# Mutations in a nanobody designed against a Bacteroidota OmpH family outer membrane protein

Target, an OmpH family outer membrane protein: MKKYVAIIALIGLLGFTNASQAQIKIGYINVENVLSLMPEINKFDSILTRYQQDSINPQYASLIQTYQYKDSVYKDTLKPPPAAVKKQLEEELPQLINTIQNWQQIVNQAMEAKQNELLAPLYRKIYDAIRAVAKEKGYTHVMNKETLLVAPDADDMIAAVAAKLKLTLPKAPAAPAAK

Starting nanobody, numbered sequentially: QVQLVETGGGLVQPGGSLRLSCTASGFDIAFYSMRWVRQAPGKGLEWLSGINPAGDETTYADSVKGRFTISRDNAKNTLYLQMNSLQPDDTAVYFCAAGLGSGVSPILLPLLLKYWGQGTQVTVSS

The predicted pose of the binder on its target:
């Protein structure tokens, strides 16, 4: 009877020691450096150029032509428009002028929105790769490299994430020679 | 602190040459495409040249093609612009910029260009 009680108690102690082995392991990465290496980034220049040329710039040309036409109709003293049309033009012309005056801000907002649309799927790919590498290497947490003052070089995840995404890292710059 | 610093500007006679340097600190240019941009007095920004992160693909504006050569030394974290056959209408403040994209398209989109230098003055005058 007493021999079996001691054996059961020992097995129970071994079970408790296993339950206490949870650990925090912190990896880190510069996400923007990964983003800059993705092949989709090489297409950004052309996609954004076409978007501005095909979708944005023609709207400005149309806006200017619409304003010029409506302004000429409103100011025509030889063939004045009917009173109802003149009243409508008095409401529309200031709105067109305001849009023309703010056009650069409208373009900037549209181009930023387009850039964010192009970036979203790339960030998702990077995040998925970070999660996969964290699982493979046992990291419980992953931090932005830029927030760290000191960290072990071995916990920089960029090489493993780049490999997961089939990216080639650039060669690190040579350290300045000690003088 | 992140910065780009241009050097090598100055006064040069017509037909002369200058070499501009742009040195980065606080970030690694090997991850970015790089551009040279200028602003003449009273004018807007003019894109001049771009180079991809690896340095093996370059583009030039028609106004400088054949006279200017962009290059980079990623080991020294430095971008270069060799400017030959300078003329008075090349007088401007010259900026380097780092950003996303291949850098080989003649696009000047402020939203793509993350880092800008403060610029260096180039004056071409007799």
């Amino acid at each position: 009877m007493k021999k079996y009680v001691a054996i059961i108690a020992l097995i129970g102690l071994l079970g408790f020691t296993n339950a206490s082995q949870a650990q925090i392991k912190i990896g880190y990465i510069n996400v923007e450096n990964v983003l800059s290496l993705m092949p989709e980034i090489n297409k950004f220049d052309s996609i954004l150029t076409r978007y501005q040329q095909d979708s944005i710039n023609p709207q400005y040309a149309s806006l200017i032509q619409t304003y010029q036409y409506k302004d000429s109709v409103y100011k025509d003293t030889l063939k004045p428009p009917p009173a109802a049309v003149k009243k409508q033009l008095e409401e529309e012309l200031p709105q067109l002028i305001n849009t023309i005056q703010n056009w650069q801000q409208i373009v900037n907002q549209a181009m930023e929105a387009k850039q964010n649309e192009l970036l979203a799927p790339l960030y998702r790919k990077i995040y998925d790769a970070i999660r996969a590498v964290a699982k493979e290497k046992g990291y419980t947490h992953v931090m932005n490299k830029e927030t760290l003052l000191v960290a072990p070089d071995a916990d920089d995840m960029i090489a493993a994430v780049a490999a997961k995404l089939k990216l080639t890292l650039p060669k690190a710059p040579a350290a300045p020679a000690a003088k | 602190q992140v910065q780009l610093v241009e050097t090598g500007g100055g006064l040069v006679q017509p037909g002369g040459s200058l070499r501009l340097s742009c040195t980065a600190s606080g970030f690694d240019i090997a991850f970015y495409s790089m551009r040279w941009v200028r602003q003449a007095p009273g004018k807007g920004l003019e894109w001049l040249s771009g180079i991809n992160p690896a340095g093996d693909e370059t583009t030039y504006a028609d106004s400088v093609k054949g006279r200017f050569t962009i290059s980079r030394d990623n080991a020294k974290n430095t971008l270069y612009l060799q400017m030959n056959s300078l003329q008075p209408d090349d007088t401007a403040v010259y900026f380097c910029a780092a950003g996303l994209g291949s850098g080989v398209s003649p696009i000047l989109l402020p939203l793509l260009l993350k880092y800008w230098g403060q610029g260096t003055q180039v004056t071409v005058s007799s």

All structures and binding outcomes were computed, and none was measured experimentally.

## p.Arg35His and p.Ser102Tyr

The starting nanobody served as the template. The mutations replaced Arg35 (CDR1), which grazed target Asp45, and Ser102 (CDR3), which hydrogen-bonded to that aspartate and contacted target Asn42. The variant ranked far lower and was discarded. It had no reliable pose, possibly because tyrosine was too bulky for the serine's polar site.

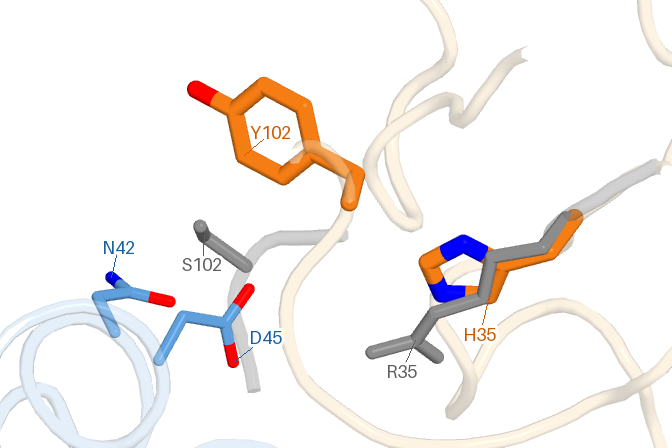
Mutations p.Ser102Tyr and p.Arg35His are overlaid on the template's pose, with old side chains gray, new ones orange and target Asn42 and Asp45 blue. Here and below, any dashes link polar atoms that lie close in one sampled model; the text goes by what most predictions agree on, which may be fewer bonds.

## p.Leu111Ile

Leu111 in CDR3 rested against target Glu112 and Gln115. Isoleucine left the ranking essentially unchanged, and the template was kept. Only the Gln115 contact remained, suggesting that packing against Glu112 contributed little.

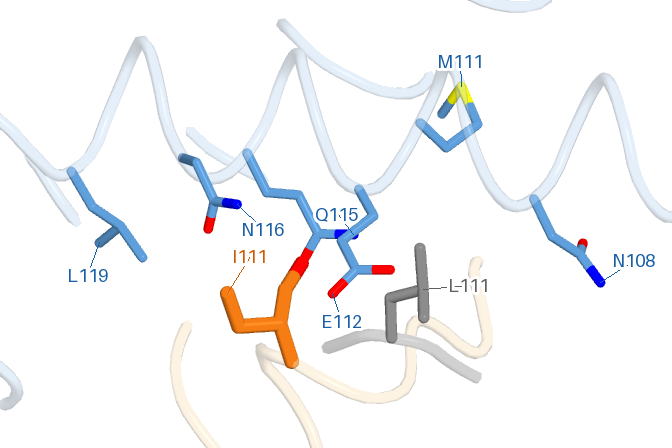
Mutation p.Leu111Ile is shown with target Glu112 and Gln115.

## p.Phe31His and p.Leu109Tyr

Phe31 in CDR1 lay among target Asn33, Leu37, Ile158 and Pro170, its backbone hydrogen-bonded to Ser36; Leu109 in CDR3 touched target Leu48 and Met111. This variant was predicted to bind more weakly and was dropped. Its placement was uncertain, perhaps because both mutations brought polar groups to largely hydrophobic surfaces.

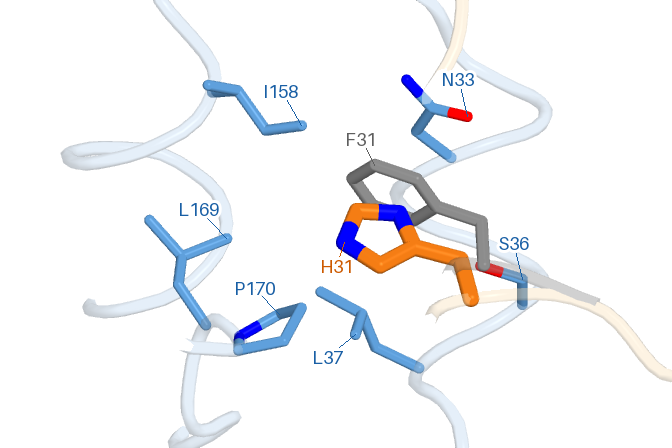
Mutation p.Phe31His appears with target Leu37, Ile158 and Pro170.

## p.Phe31Glu and p.Ser102Tyr

Binder Phe31, on the target's Leu37 patch, was replaced together with Ser102, the partner of target Asp45. The pair was computed to be strongly unfavorable and was not retained. No dependable pose emerged. Burying a carboxylate among hydrophobic residues was probably costly, although the tyrosine may also have contributed.

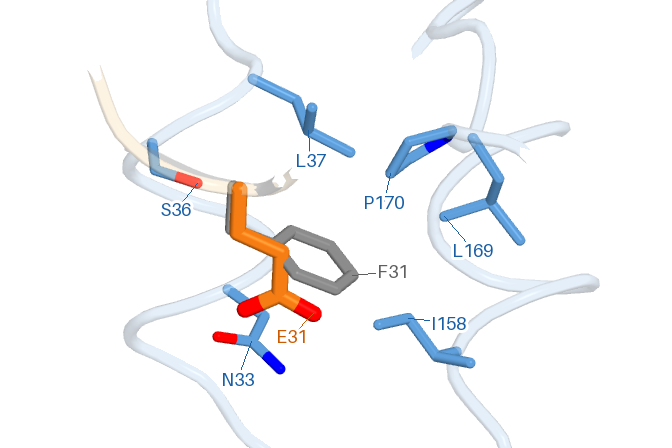
Mutation p.Phe31Glu is overlaid on the template's pose beside target Leu37, Ile158 and Pro170.

## p.Leu111Gly

This mutation removed the binder side chain that met target Glu112 and Gln115. The variant ranked about level with the template, which stayed in place. Gly111 hydrogen-bonded to target Gln115 through its backbone, which may have offset the lost packing.

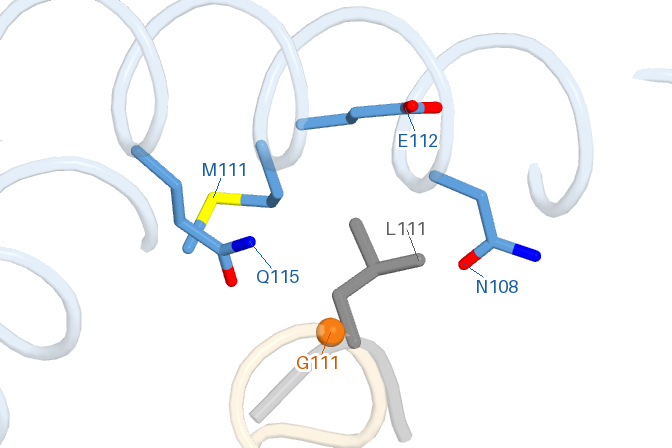
Target Met111, Glu112 and Gln115 are drawn around p.Leu111Gly.

## p.Phe31Thr and p.Leu112Tyr

In the template, Phe31 covered target Leu37, Ile158 and Pro170, while Leu112 (CDR3) touched target Leu48. By the model, the variant was much less likely to bind, and it was set aside. It could not be placed reliably; threonine was plausibly too small to replace the ring, though its effect was not isolated.

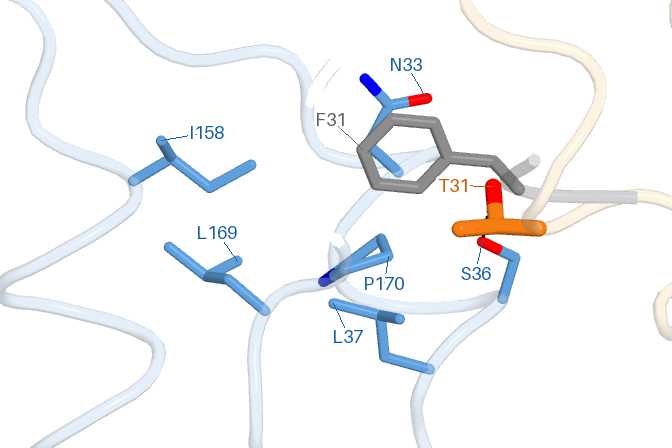
Mutation p.Phe31Thr is shown with target Leu37, Ile158 and Pro170.

## p.Phe31Leu and p.Leu100Arg

Leucine replaced the binder's ring on the Leu37 patch, and arginine replaced Leu100 (CDR3), which contacted target Ser36. The variant ranked far worse, leaving the template unchanged. Its pose was unresolved. Hydrophobicity alone may have been insufficient at position 31, or the added charge may have been poorly accommodated.

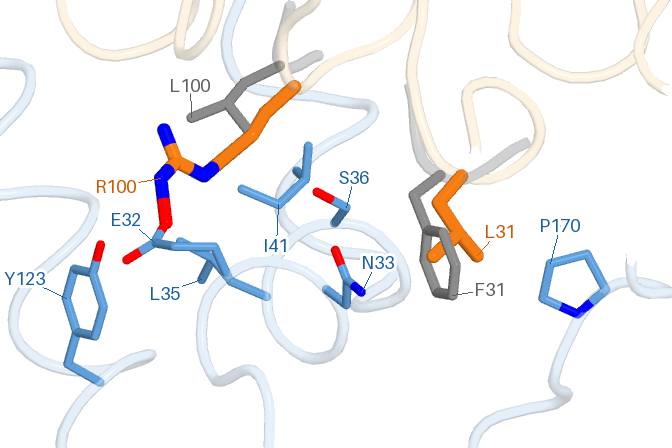
Mutations p.Phe31Leu and p.Leu100Arg appear with target Glu32, Ser36 and Pro170.

## p.Asp28Ser and p.Leu100Asp

Asp28 in CDR1 had no persistent target contact, whereas binder Leu100 leaned on target Ser36. Predicted binding was much weaker, and neither mutation was kept. No convincing complex was obtained. Aspartate at position 100 may have sacrificed packing while repelling nearby target Glu32.

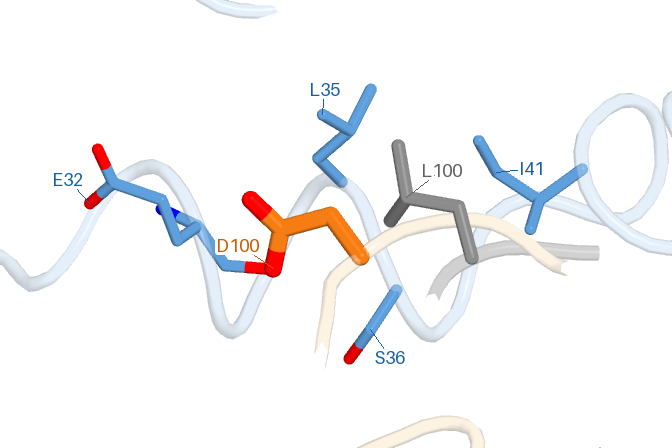
Target Glu32, Leu35, Ser36 and Ile41 are drawn around p.Leu100Asp.

## p.Phe31Leu and p.Arg35Lys

These CDR1 mutations preserved hydrophobicity at Phe31, on the target's Leu37 patch, and charge at Arg35, beside target Asp45. The variant ranked far lower and was rejected. Its binding mode was uncertain. A need for the aromatic ring would fit, but Arg35 had also changed in an earlier unfavorable pair.

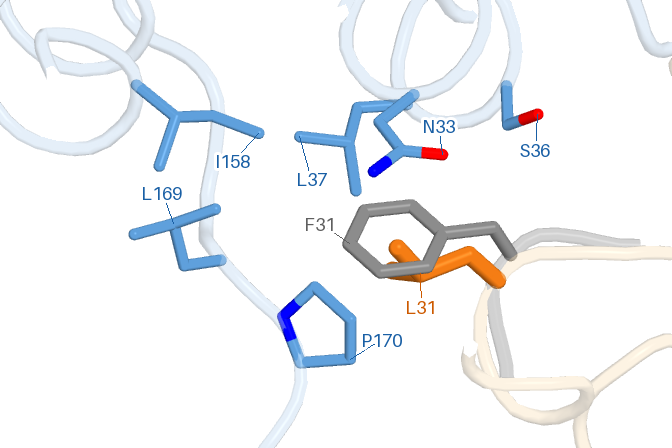
Mutation p.Phe31Leu is shown with target Leu37, Ile158 and Pro170.

## p.Leu109Pro and p.Leu111Gly

Binder Leu109 had contacted target Leu48 and Met111, and binder Leu111 had contacted target Glu112 and Gln115. The variant ranked higher and became the template. Pro109 retained Leu48 and the Gly111 backbone bonded to Gln115, while binder Ile107 left target Thr49. Because glycine alone had been neutral, proline probably helped, perhaps by constraining the loop in concert with it.

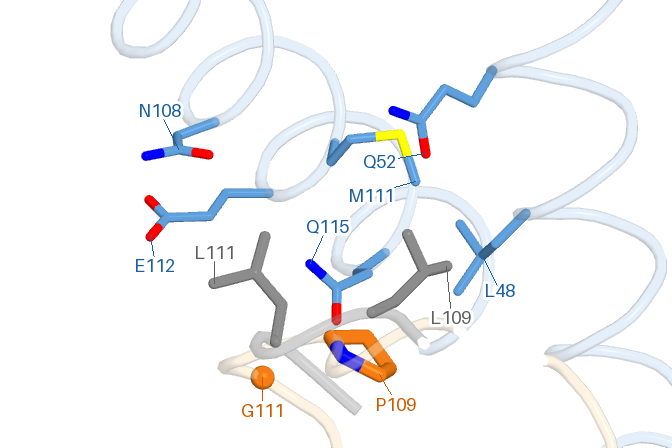
Mutations p.Leu109Pro and p.Leu111Gly appear with target Leu48, Met111 and Gln115.

## p.Pro109Asn

The binder's new proline, resting on target Leu48, was changed to asparagine. This variant was predicted to bind more tightly and was carried forward. Asn109 still touched Leu48 and hydrogen-bonded to target Asp45 and Thr49. Unlike proline, asparagine can donate hydrogen bonds from both backbone and side chain, a likely advantage here.

The pose also shifted. Binder Tyr32 and the Gly101 backbone engaged target Ser36, binder Ser102 exchanged its bonds to target Asp45 for a backbone bond to Asn42, and binder Leu100 lost contact with target Leu35.

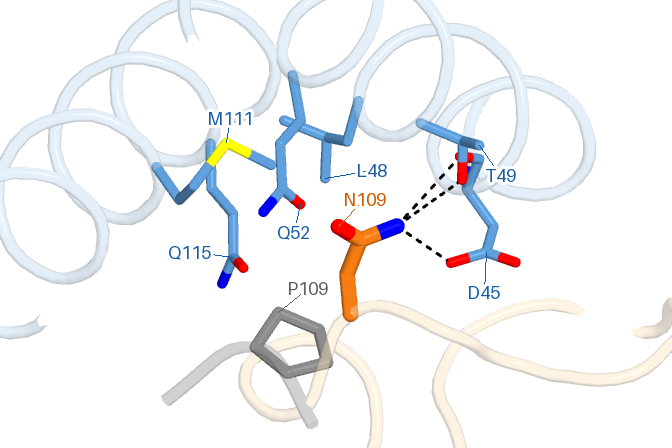
Target Asp45, Leu48 and Thr49 are drawn around p.Pro109Asn.

## p.Gly103Ser and p.Lys114Arg

Within CDR3, the Gly103 backbone bonded to target Asn42, and Lys114 formed a salt bridge with target Glu32. The pair was computed to be favorable and entered the template. Both interactions persisted, and Arg114 added a hydrogen bond to target Tyr123. Binder Leu100 regained target Leu35, while binder Leu108 and Asn109 lost backbone-mediated bonds with target Asp45. The broad guanidinium group may have helped by bridging Glu32 and Tyr123, but neither mutation was tested alone.

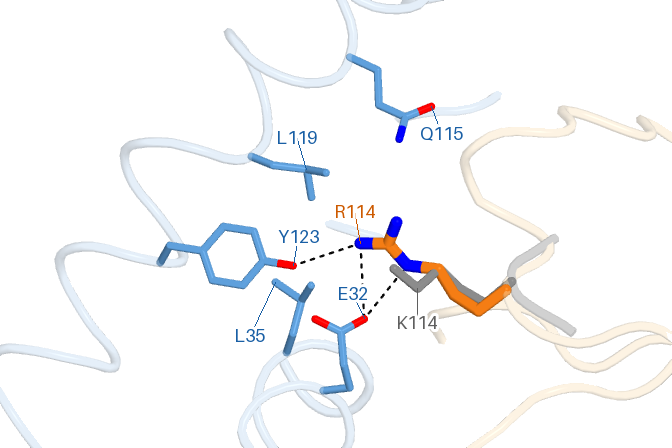
Mutation p.Lys114Arg is shown with target Glu32 and Tyr123.

## p.Leu100Arg and p.Tyr115Asn

Binder Leu100 lay against target Leu35, Ser36 and Ile41, while Tyr115 (CDR3) brushed target Glu32 and Glu146. The ranking hardly moved, so the template stood. Arg100 kept the Leu35 and Ile41 contacts and paired with Glu32, Asn115 made no lasting contact, and binder Arg114 lost Glu32 and Tyr123. One salt bridge had apparently been traded for another.

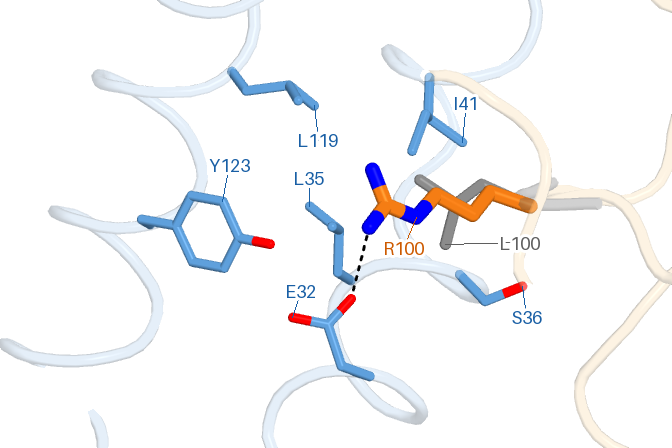
Mutation p.Leu100Arg appears with target Glu32, Leu35 and Ile41.

## p.Ser103Gly and p.Gly111Pro

Binder Ser103 and Gly111 made backbone hydrogen bonds to target Asn42 and Gln115, respectively. The variant ranked far worse and was discarded. Pro111 kept its bond, but Gly103 disengaged, and binder Tyr32 and Gly101 lost interactions around target Asn33 and Ser36. Altered loop flexibility may have unsettled the interface, outweighing a new salt bridge from binder Arg35 to target Asp45.

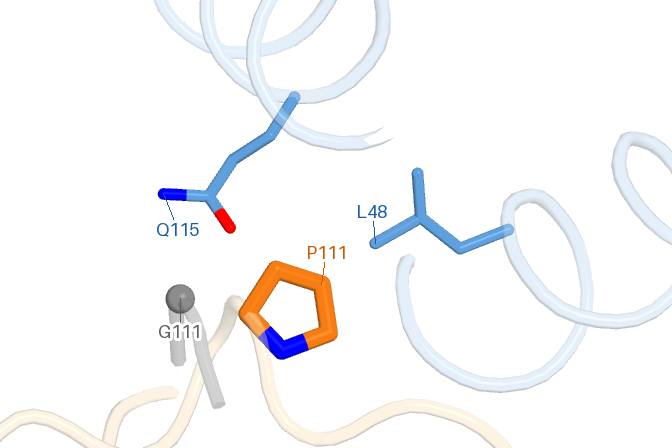
Target Leu48 and Gln115 are drawn beside p.Gly111Pro.

## p.Asn109Leu and p.Arg114Lys

Both mutations restored starting residues. Binder Asn109 now only skimmed target Asp45, Leu48 and Gln115, whereas binder Arg114 held target Glu32 and Tyr123. The model judged the variant less likely to bind, and it was not adopted. Leu109 contacted Leu48, Lys114 kept the salt bridge, and binder Ser103 gained a bond to Asp45. Losing the Tyr123 bond was a plausible cause, though position 109 may also have mattered.

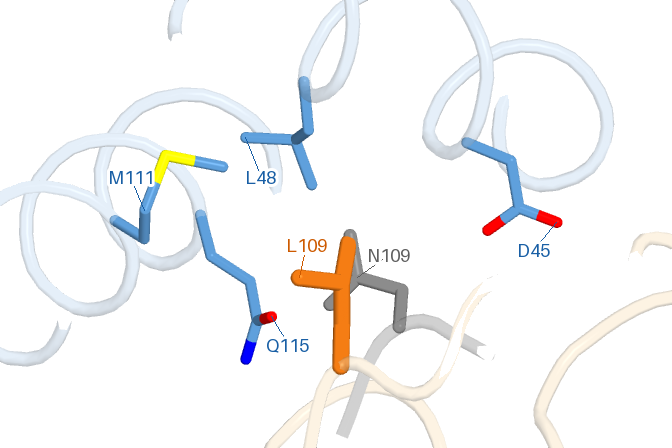
Mutation p.Asn109Leu is shown with target Asp45, Leu48 and Gln115.

## p.Gly101His and p.Arg114His

Histidines replaced CDR3 Gly101, bonded backbone to backbone with target Ser36, and Arg114, the partner of target Glu32 and Tyr123. Much weaker binding was predicted, and the template was retained. No trustworthy pose resulted. A side chain at 101 could have obstructed the close backbone approach, and a shorter, mostly neutral histidine probably could not sustain the salt bridge.

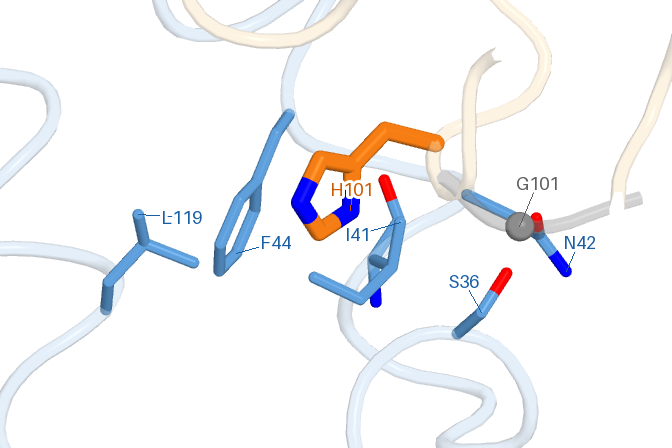
Mutation p.Gly101His is overlaid on the template's pose beside target Ser36, Ile41 and Asn42.

## p.Phe31Thr and p.Tyr32Lys

In CDR1, Phe31 covered the target's Leu37 patch, now including Leu169, and Tyr32 hydrogen-bonded to target Asn33 while resting on Ser36. The variant ranked far lower and was dropped. It lacked a credible pose, presumably because removing both rings stripped away much of this loop's packing.

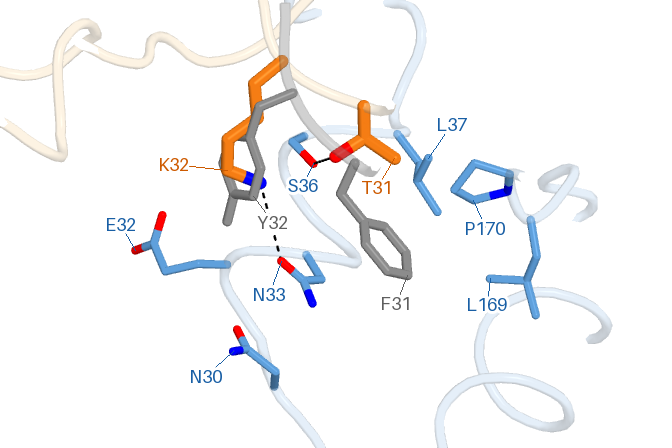
Mutations p.Phe31Thr and p.Tyr32Lys appear with target Asn33, Ser36, Leu37 and Pro170.

## Final design and predicted preferences of the target

The best design carried p.Gly103Ser, p.Leu109Asn, p.Leu111Gly and p.Lys114Arg. It ranked far higher than the starting nanobody, and its interface was predicted with confidence.

Final sequence: QVQLVETGGGLVQPGGSLRLSCTASGFDIAFYSMRWVRQAPGKGLEWLSGINPAGDETTYADSVKGRFTISRDNAKNTLYLQMNSLQPDDTAVYFCAAGLGSSVSPILNPGLLRYWGQGTQVTVSS

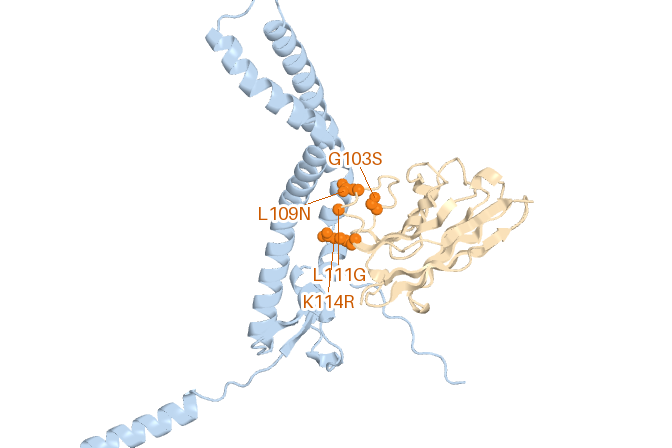
The final complex is shown with the target pale blue, the binder pale orange and the mutated side chains as orange spheres.

In CDR1, the predictions favored phenylalanine at 31 against target Leu37, Ile158, Leu169 and Pro170, and tyrosine at 32 beside target Asn33. In CDR3, they favored an aliphatic stretch at 100 against target Leu35 and Ile41, followed by small residues at 101–103 whose backbones could reach target Ser36 and Asn42. Asparagine was preferred at 109, near target Asp45, and arginine at 114, between target Glu32 and Tyr123. Position 111 needed no side chain, while binder Ile107 and Leu112 supplied packing against target Asp45 and Phe44.

The predictions disfavored variants that replaced Phe31 or Arg35, or introduced an acid at 100, bulk at 101 or 102, or proline at 111. Each of these changes was tested only alongside another, so its individual cost remained an inference.